The starting design is a helical minibinder of 80 residues, set against a bacterial protein, restriction endonuclease subunit S.

Target sequence: MQQIFSQKLRFKDDDGWEFPEWKTRALGDVATFLDGRKMQIKESDRAKMKGHYPYYGASGIIDYVNNYIFDEDIILLGEDGENILSRNLPLAFKVSGKCWVNNHAHVIRPDDETNIDFLAQYLDNISYTKYNTGTAQPKLNQEVCKSIPLLLPILPEQTKIANFLTVIDNKITQAQAQLEAVKRYKKGLLQQMFV

Starting binder sequence: MENLSPEERKLVGLKRLKDFQIKAGIILNGGFPGTPEEREKMIKAAEKMMEEFSKDDSQEAKEHYELVKDMYERLKAMRQ

Modelled complex:
């Protein structure tokens, strides 16, 4: 037996104590779905609306337009398509600032007791196979999504986890930049060898 | 993989740590996916990460090693 979970690198509260047990909550009880505001823009109409605001589909930016319908921190959850099952791309992700969202993603605003960075990571890391209601192509119905059970810590623990993940993300970004710089340098050396 | 440059190994290691922290945290608290098979995958991933972090003497690697070790031992304790 023995207590091996109380190491200094474990997430504990500011007084060094373990956080309470995580509790099951339905997604619809900890977040609001803003799907009523999303809108598809036909490609021919988008050609007349080019601009700098991202236009999101089910798995990311698909165009840039000259107007927006959201200007807040939200989570997009892909609503249809093979990515629901294949997971080749992120299915759930945070978006900040001015954007437009088409009719292929759910728009989710967490409540005040739910950290958006934590929830976005959580939602991208669960399986959706049993929530799929599509036949010809995978689909996540809004009401089914609201019923998804999430096992959530209290907000202070969510925040510590999210902050740690942000630190790792920044290190990943820096490591990617360093790797690309090394690749460019090696390519330059090889080109000099053939001059 | 094992033929990676030092820069590539660092990037792969950080991505593995992030993925492990999320998934192992969910499993340890009874979330999805919590099957015995997923638990064993996370245990094996932890063992590999601990081996890689132990090769690095930096304070950062030592901190990452201890984080992974803590979660690894909690996952093994769930094995009933």
């Amino acid at each position: 037996m023995q207590q091996i979970f109380s190491q200094k690198l474990r997430f504990k509260d500011d007084d060094g104590w373990e956080f309470p047990e995580w509790k099951t909550r339905a997604l619809g009880d900890v977040a609001t779905f803003l799907d009523g505001r999303k809108m598809q823009i036909k490609e021919s109409d988008r050609a007349k609306m080019k601009g700098h605001y991202p236009y999101y589909g089910a798995s990311g930016i698909i165009d840039y337009v000259n107007n927006y319908i959201f200007d807040e921190d939200i989570i997009l959850l892909g609503e249809d398509g093979e990515n629901i099952l294949s997971r080749n791309l992120p299915l759930a992700f945070k978006v900040s600032g001015k954007c437009w969202v088409n009719n292929h993603a759910h728009v989710i605003r967490p409540d005040d007791e739910t950290n958006i960075d934590f929830l976005a990571q959580y939602l991208d890391n669960i399986s959706y196979t049993k929530y799929n209601t599509g036949t010809a192509q995978p689909k996540l119905n809004q009401e089914v999504c609201k019923s998804i059970p999430l096992l959530l810590p209290i907000l202070p623990e969510q925040t510590k986890i999210a902050n740690f993940l942000t630190v790792i993300d920044n290190k990943i970004t820096q490591a990617q930049a360093q790797l690309e710089a090394v690749k460019r340098y090696k390519k330059g050396l090889l080109q000099q060898m053939f001059v | 993989m094992e033929n990676l440059s030092p820069e590539e190994r660092k990037l792969v290691g950080l991505k593995r740590l992030k993925d492990f922290q999320i998934k192992a945290g969910i499993i340890l608290n009874g979330g999805f996916p919590g099957t015995p098979e997923e638990r064993e995958k996370m245990i094996k991933a932890a063992e590999k990460m601990m081996e890689e972090f132990s090769k690095d003497d930096s304070q950062e690697a030592k901190e990452h090693y201890e984080l992974v070790k803590d979660m690894y031992e909690r996952l093994k304790a769930m094995r009933q």

The binder's first helix lies along a target helix. Binder Leu11, Leu14 and Lys15 gather around target Ile172, while binder Lys18 forms a salt bridge with target Asp169. From the third helix, binder Glu60 pairs with target Lys171 and binder Leu67 meets target Phe164. All structures and binding effects here are model predictions, and experiments might show otherwise.

## Round 1: position 29

What happens when binder Asn29, a loop residue that rests against target Trp22 and hydrogen-bonds to it, changes to Ile?

The result is a predicted loss, with no reliable placement of the binder. Isoleucine's side chain cannot hydrogen-bond, which may be the cost. The starting design remains the incumbent, the best so far.

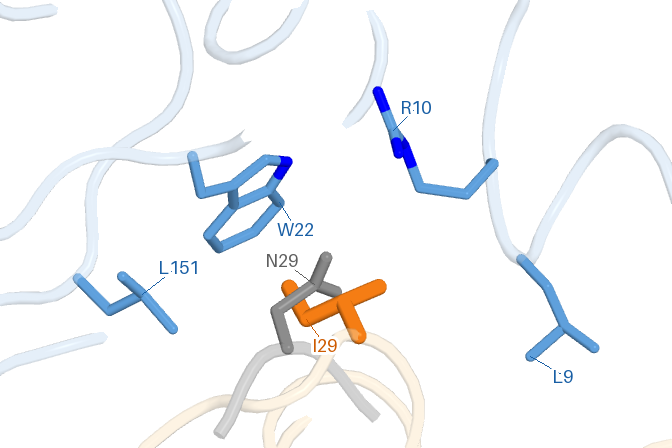
Asn29 to Ile near target Trp22 and Leu151, with the old side chain in gray, the new in orange and target residues in blue. Throughout, dashed lines are the polar contacts of just the one model drawn; a bond that most other predictions lack is treated as absent in the text.

## Round 2: positions 26 and 29

How does the binder fare with Ile26 to Gln and Asn29 to Trp, where the old residues touch target Tyr122 and Trp22, respectively?

The pair is computed to be unfavorable and is dropped. Its docking is uncertain, but a polar amide may suit the tyrosine ring poorly, or tryptophan may crowd the loop.

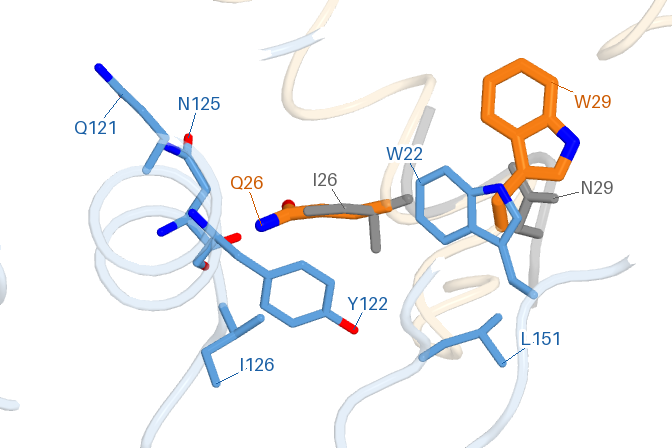
Ile26 to Gln and Asn29 to Trp, overlaid on the earlier pose, near target Trp22 and Tyr122.

## Round 3: positions 63 and 75

Neither Glu63 nor Leu75, in the binder's third helix, keeps contact with the target. What comes of Glu63 to Leu with Leu75 to Trp?

This variant is expected to be a weaker binder and is set aside. No dependable pose emerges, and the contacts offer no explanation.

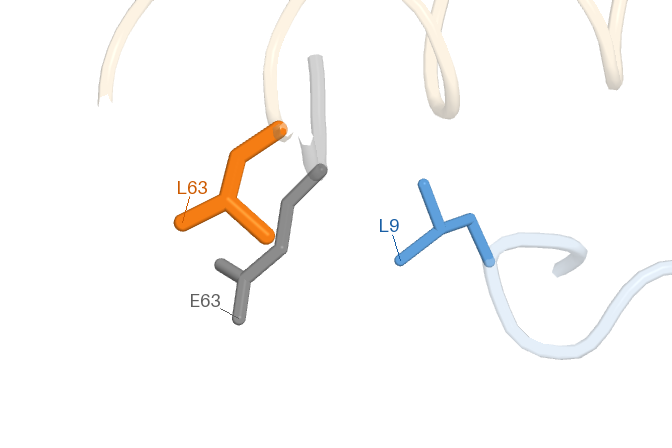
Glu63 to Leu, overlaid on the earlier pose, near target Leu9.

## Round 4: position 24

Does Ala24 to Gly matter, at a position in the binder's first helix with no lasting target contact?

It brings a predicted gain, and the variant becomes the incumbent. Gly24 also stays clear of the target, but the binder sits differently. Removing a methyl group or loosening the backbone may allow this, though the contacts do not say.

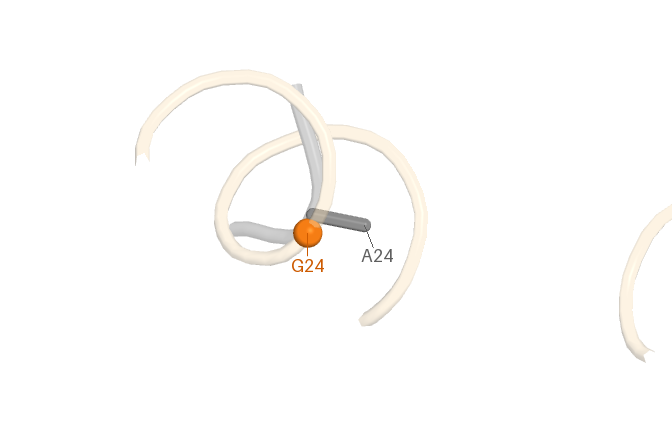
Ala24 to Gly, with no target residue close enough to draw.

## Round 5: position 63

What does Glu63 to Arg do, reversing a binder charge that has no regular partner on the target?

The substitution is predicted to be neutral and is not kept. Arg63 lies near the like charge of target Lys171, while binder Lys10 reaches target Ala175 and binder Asn29 hydrogen-bonds to target Arg10. Repulsion and new contacts may roughly cancel.

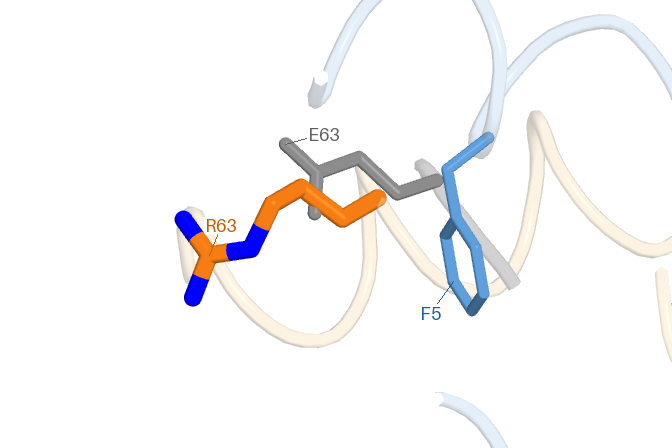
Glu63 to Arg near target Phe5.

## Round 6: positions 11 and 60

Binder Leu11 leans on target Gln176, and binder Glu60 forms a salt bridge with target Lys171. What follows from Leu11 to Lys with Glu60 to Leu?

A large loss is predicted, so the incumbent stands. The variant cannot be placed with confidence. Adding charge at a nonpolar contact and removing a charge pair could each contribute.

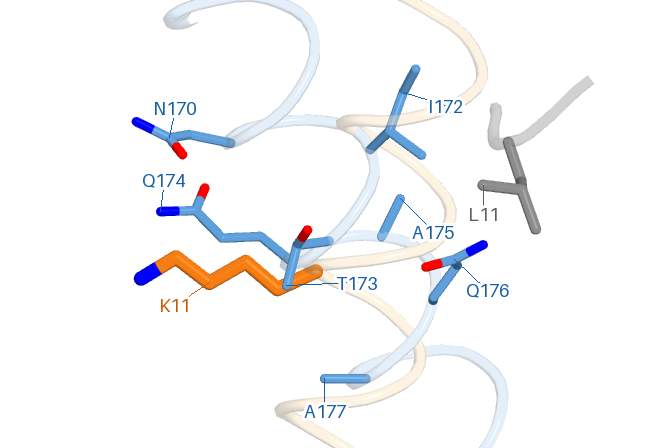
Leu11 to Lys, overlaid on the earlier pose, near target Ile172, Ala175 and Gln176.

## Round 7: position 22

What is the effect of Ile22 to Tyr, where the binder's isoleucine sits against target Asn125 and Leu165?

The substitution is predicted to destabilize the complex severely and is discarded. No trustworthy pose remains. A long, rigid ring is probably too much for a space that accommodates isoleucine.

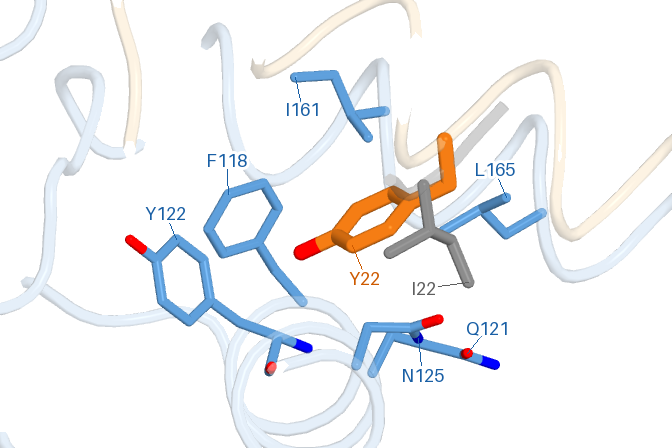
Ile22 to Tyr among target Tyr122, Asn125 and Leu165.

## Round 8: positions 14 and 18

Binder Leu14 touches target Lys171 and Ile172, and binder Lys18 lies along target Ile168 while pairing with Asp169. How do Leu14 to Phe and Lys18 to Arg fare?

Together they are predicted to be deleterious, and neither is kept. The binding arrangement is unresolved. Both preserve the general chemistry while adding bulk, so shape may be the difficulty.

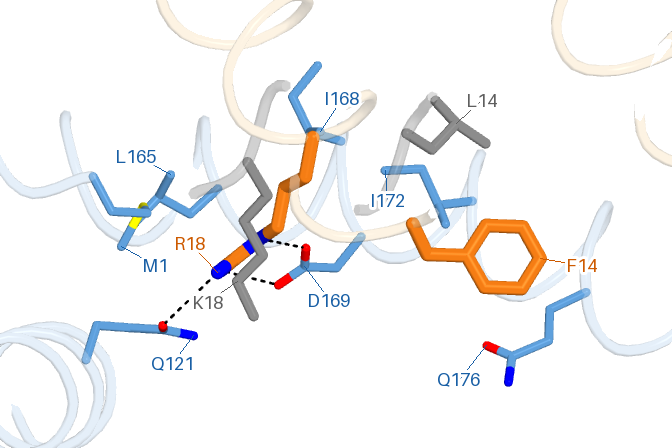
Leu14 to Phe and Lys18 to Arg near target Ile168, Asp169 and Ile172.

## Round 9: positions 29 and 67

In the incumbent, Asn29 touches target Trp22, while Leu67 has no consistent target partner. What about Asn29 to Gln with Leu67 to Asp?

The pair is computed to be highly unfavorable and is dropped. Without a clear pose, the cause is uncertain. Glutamine may be too long for the loop site, or aspartate may bring charge into nonpolar surroundings and weaken the helix.

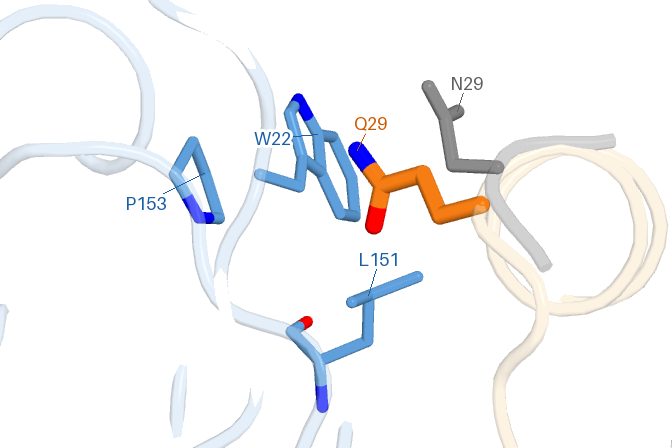
Asn29 to Gln, overlaid on the earlier pose, near target Trp22 and Leu151.

## Round 10: positions 14 and 23

Where do Leu14 to Asn and Lys23 to Ala lead, when the binder's leucine meets target Lys171 and Ile172 and its lysine meets target Asn125?

They lead to a large predicted loss, leaving the incumbent in place. The model finds no convincing fit. Asparagine plausibly covers Ile172 poorly, although shortening Lys23 could also matter.

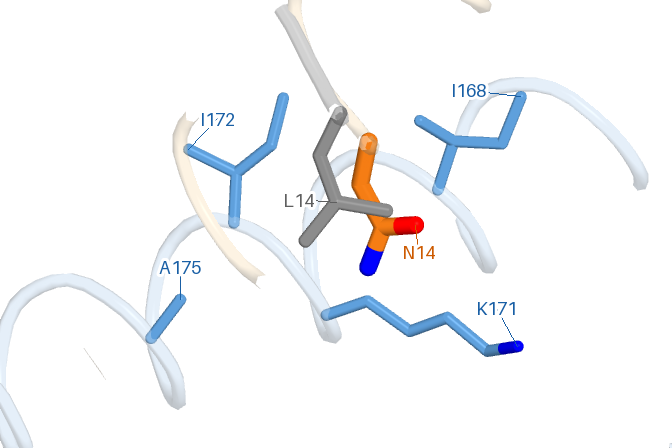
Leu14 to Asn, overlaid on the earlier pose, near target Lys171 and Ile172.

## Round 11: positions 21 and 67

Binder Gln21 lies against target Phe164, while binder Leu67 makes no firm target contact. What results from Gln21 to Tyr with Leu67 to Ile?

This design is expected to be a much stronger binder and becomes the incumbent. Tyr21 spans target Phe164 and Ile168, and Ile67 reaches target Lys8. Binder Leu28 also meets target Leu9, and binder Glu60 nestles against Lys171. An aromatic ring likely covers the hydrophobic patch better than an amide, but the two substitutions' contributions cannot be separated.

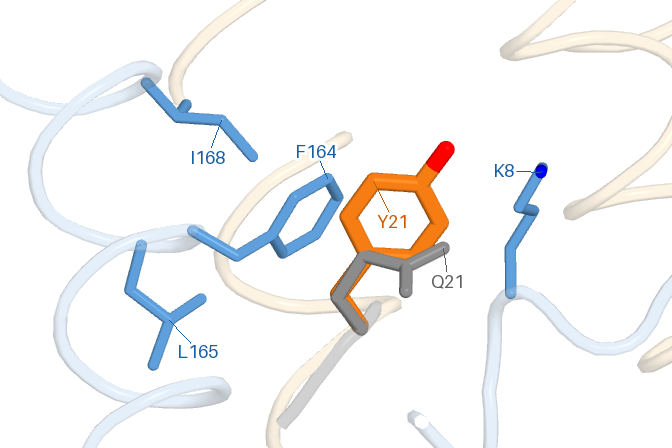
Gln21 to Tyr near target Phe164, Leu165 and Ile168.

## Round 12: positions 15 and 71

What do Lys15 to Glu and Met71 to Leu bring, at binder positions touching target Ile172 and Leu9, respectively?

The predicted loss is large, and both are discarded. Each new residue keeps its partner, but the binder moves, bringing its His64 to target Val167 and loosening Glu60's packing with Lys171. Glu15 may be unwelcome on a helix face that carries target Asp169.

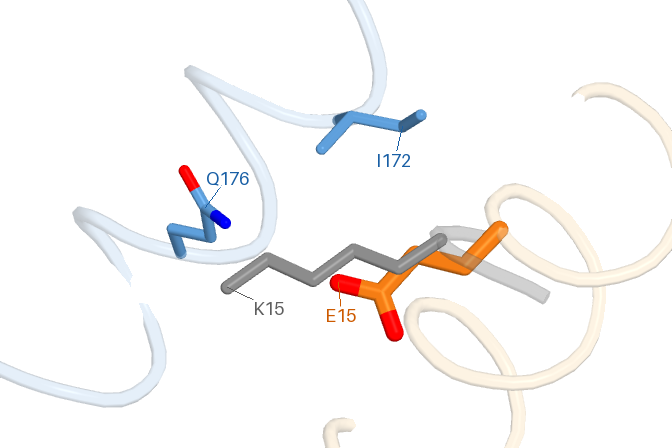
Lys15 to Glu near target Ile172 and Gln176.

## Round 13: positions 23 and 70

Binder Lys23 only grazes target Asn125, as binder Asp70 does target Ser6. How does Lys23 to His with Asp70 to Ser turn out?

The combination is computed to be unfavorable and is not adopted. Neither new residue holds a target contact. As the binder resettles, its Ile26 trades target Tyr122 for Ile161, its Ile27 takes up Tyr122, and its Leu17 reaches Ile168. Binder Leu28 and Asn29 let go of target Leu9 and Trp22, which may outweigh those additions.

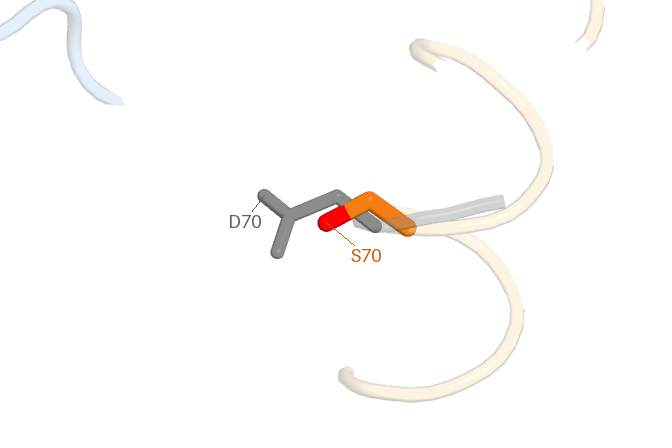
Asp70 to Ser, with the old binder overlaid on the new pose and no target residue close enough to draw.

## Round 14: positions 10 and 15

What happens with Lys10 to Leu and Lys15 to Glu, where binder Lys10 has no stable target contact and Lys15 rests on target Ile172?

The pair is predicted to destabilize the complex, so the incumbent holds. Leu10 finds target Ala175, and Glu15 stays on Ile172. In an altered pose, binder Leu17 gains target Ile168 while Tyr21 loses it. The added nonpolar contacts may not offset that loss or the charge reversal.

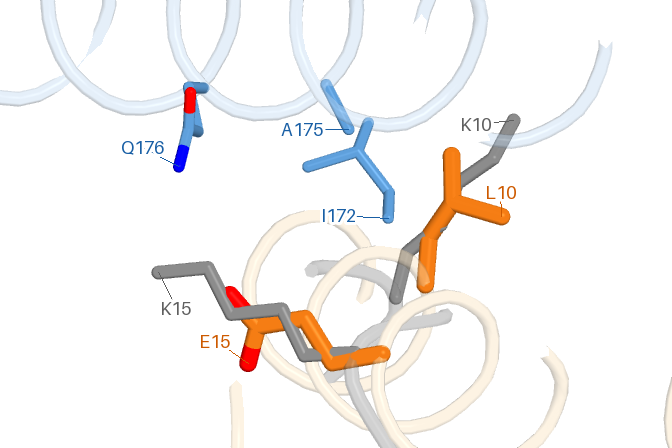
Lys10 to Leu and Lys15 to Glu near target Ile172, Ala175 and Gln176.

## Round 15: positions 15 and 43

Binder Lys15 contacts target Ile172, whereas Ile43, in the binder's second helix, stays off the target. What comes of Lys15 to Glu with Ile43 to Glu?

This variant is expected to be a far weaker binder and is dropped. Glu15 just brushes target Ile172 and Gln176, Glu43 finds no partner, and the repositioned binder's Leu28 leaves target Leu9. Glu15 is again suspect, though a charge at 43 could disturb the binder's own fold.

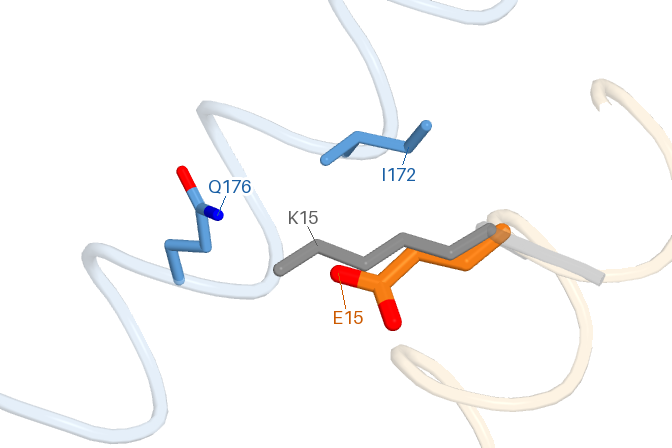
Lys15 to Glu beside target Ile172 and Gln176.

## Round 16: positions 70 and 71

How does the complex respond to Asp70 to Pro and Met71 to Phe, replacing binder residues that skim target Ser6 and press against target Leu9, respectively?

The substitutions are predicted to be deleterious and are not retained. Phe71 keeps Leu9, and Pro70 is out of contact. The binder's seating changes, separating Tyr21 from target Ile168 and breaking Glu60's salt bridge with target Lys171. Proline may distort the third helix, or the ring may be too bulky.

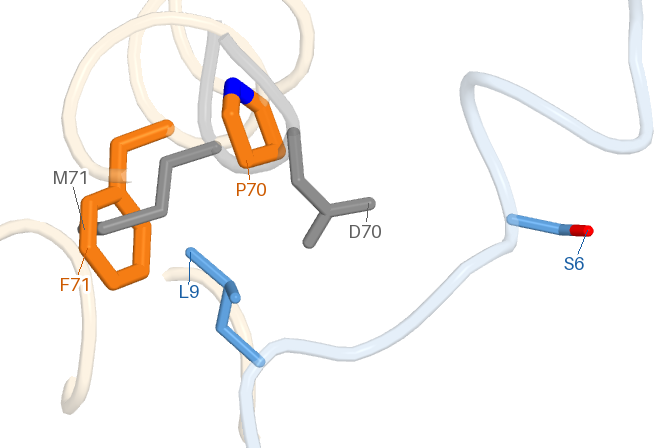
Asp70 to Pro and Met71 to Phe near target Ser6 and Leu9.

## Round 17: positions 23 and 47

Binder Lys23 lightly touches target Asn125, and Glu47, in the binder's second helix, has no settled target contact. What follows from Lys23 to His with Glu47 to Lys?

A large gain is predicted, making this the incumbent. His23 still only grazes Asn125, and Lys47 stays off the target. The binder repositions, bringing its Lys18 and Tyr21 onto target Leu165 and its Met49 onto Lys171. Packing lapses between binder Lys18 and target Asp169, Tyr21 and Ile168, and Leu28 and Leu9. The benefit seems indirect, and since His23 also accompanies a predicted loss in round 13, it cannot be credited alone.

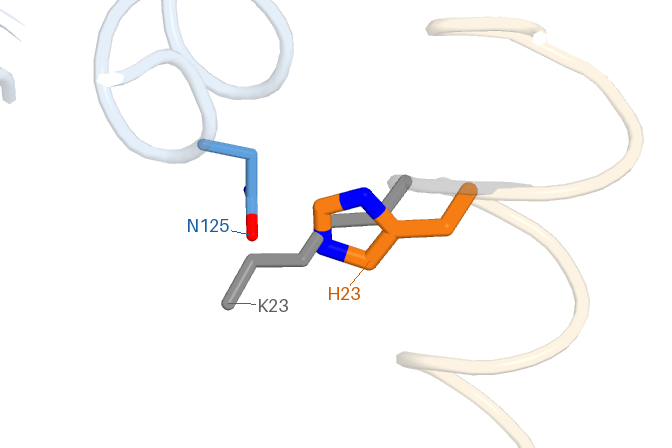
Lys23 to His beside target Asn125.

## The resulting design

The best design overall carries Gln21 to Tyr, Lys23 to His, Ala24 to Gly, Glu47 to Lys and Leu67 to Ile. It is expected to be a much stronger binder than the start, and its interface is modelled with confidence.

Final binder sequence: MENLSPEERKLVGLKRLKDFYIHGGIILNGGFPGTPEEREKMIKAAKKMMEEFSKDDSQEAKEHYEIVKDMYERLKAMRQ

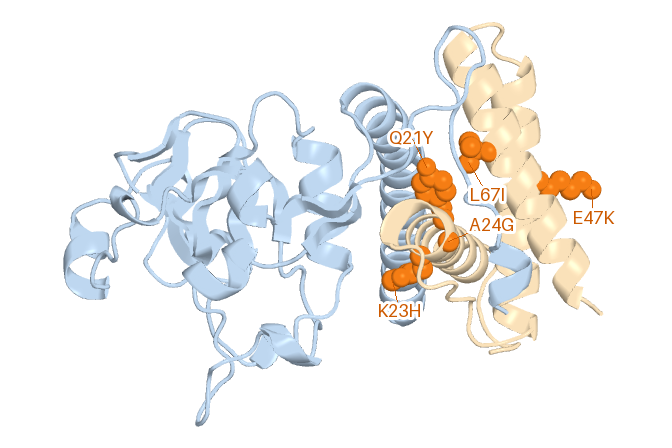
The whole final complex, with the target pale blue, the binder pale orange and side chains that differ from the start as orange spheres.

## What does this target want from a binder?

The predictions favor hydrophobic cover along the target helix from Ile161 to Leu179. In the final model, an aromatic ring at binder position 21 meets target Leu9, Ile161, Phe164 and Leu165, while binder His64, Ile67, Val68 and Met71 also surround Phe164. Aliphatic side chains suit the rest of the first helix: binder Leu11 by target Ala175, Leu14 by Ile172, Ile22 by Leu165 and Ile26 by Tyr122. Glycine is favored at binder position 24, apparently for indirect reasons.

The modelled charges are complementary. Binder Lys18 pairs with target Asp169, Glu52 with Lys171, and Glu63 with Lys160, though Glu63 also lies near the like charge of target Asp14.

The predictions argue most directly against tyrosine at binder position 22 and isoleucine at 29, each tried alone. Evidence from paired substitutions is less certain, but it discourages glutamate at 15, polar or charged replacements at 11, 14, 26 and 67, added bulk at 14 and 18, and proline within the third helix.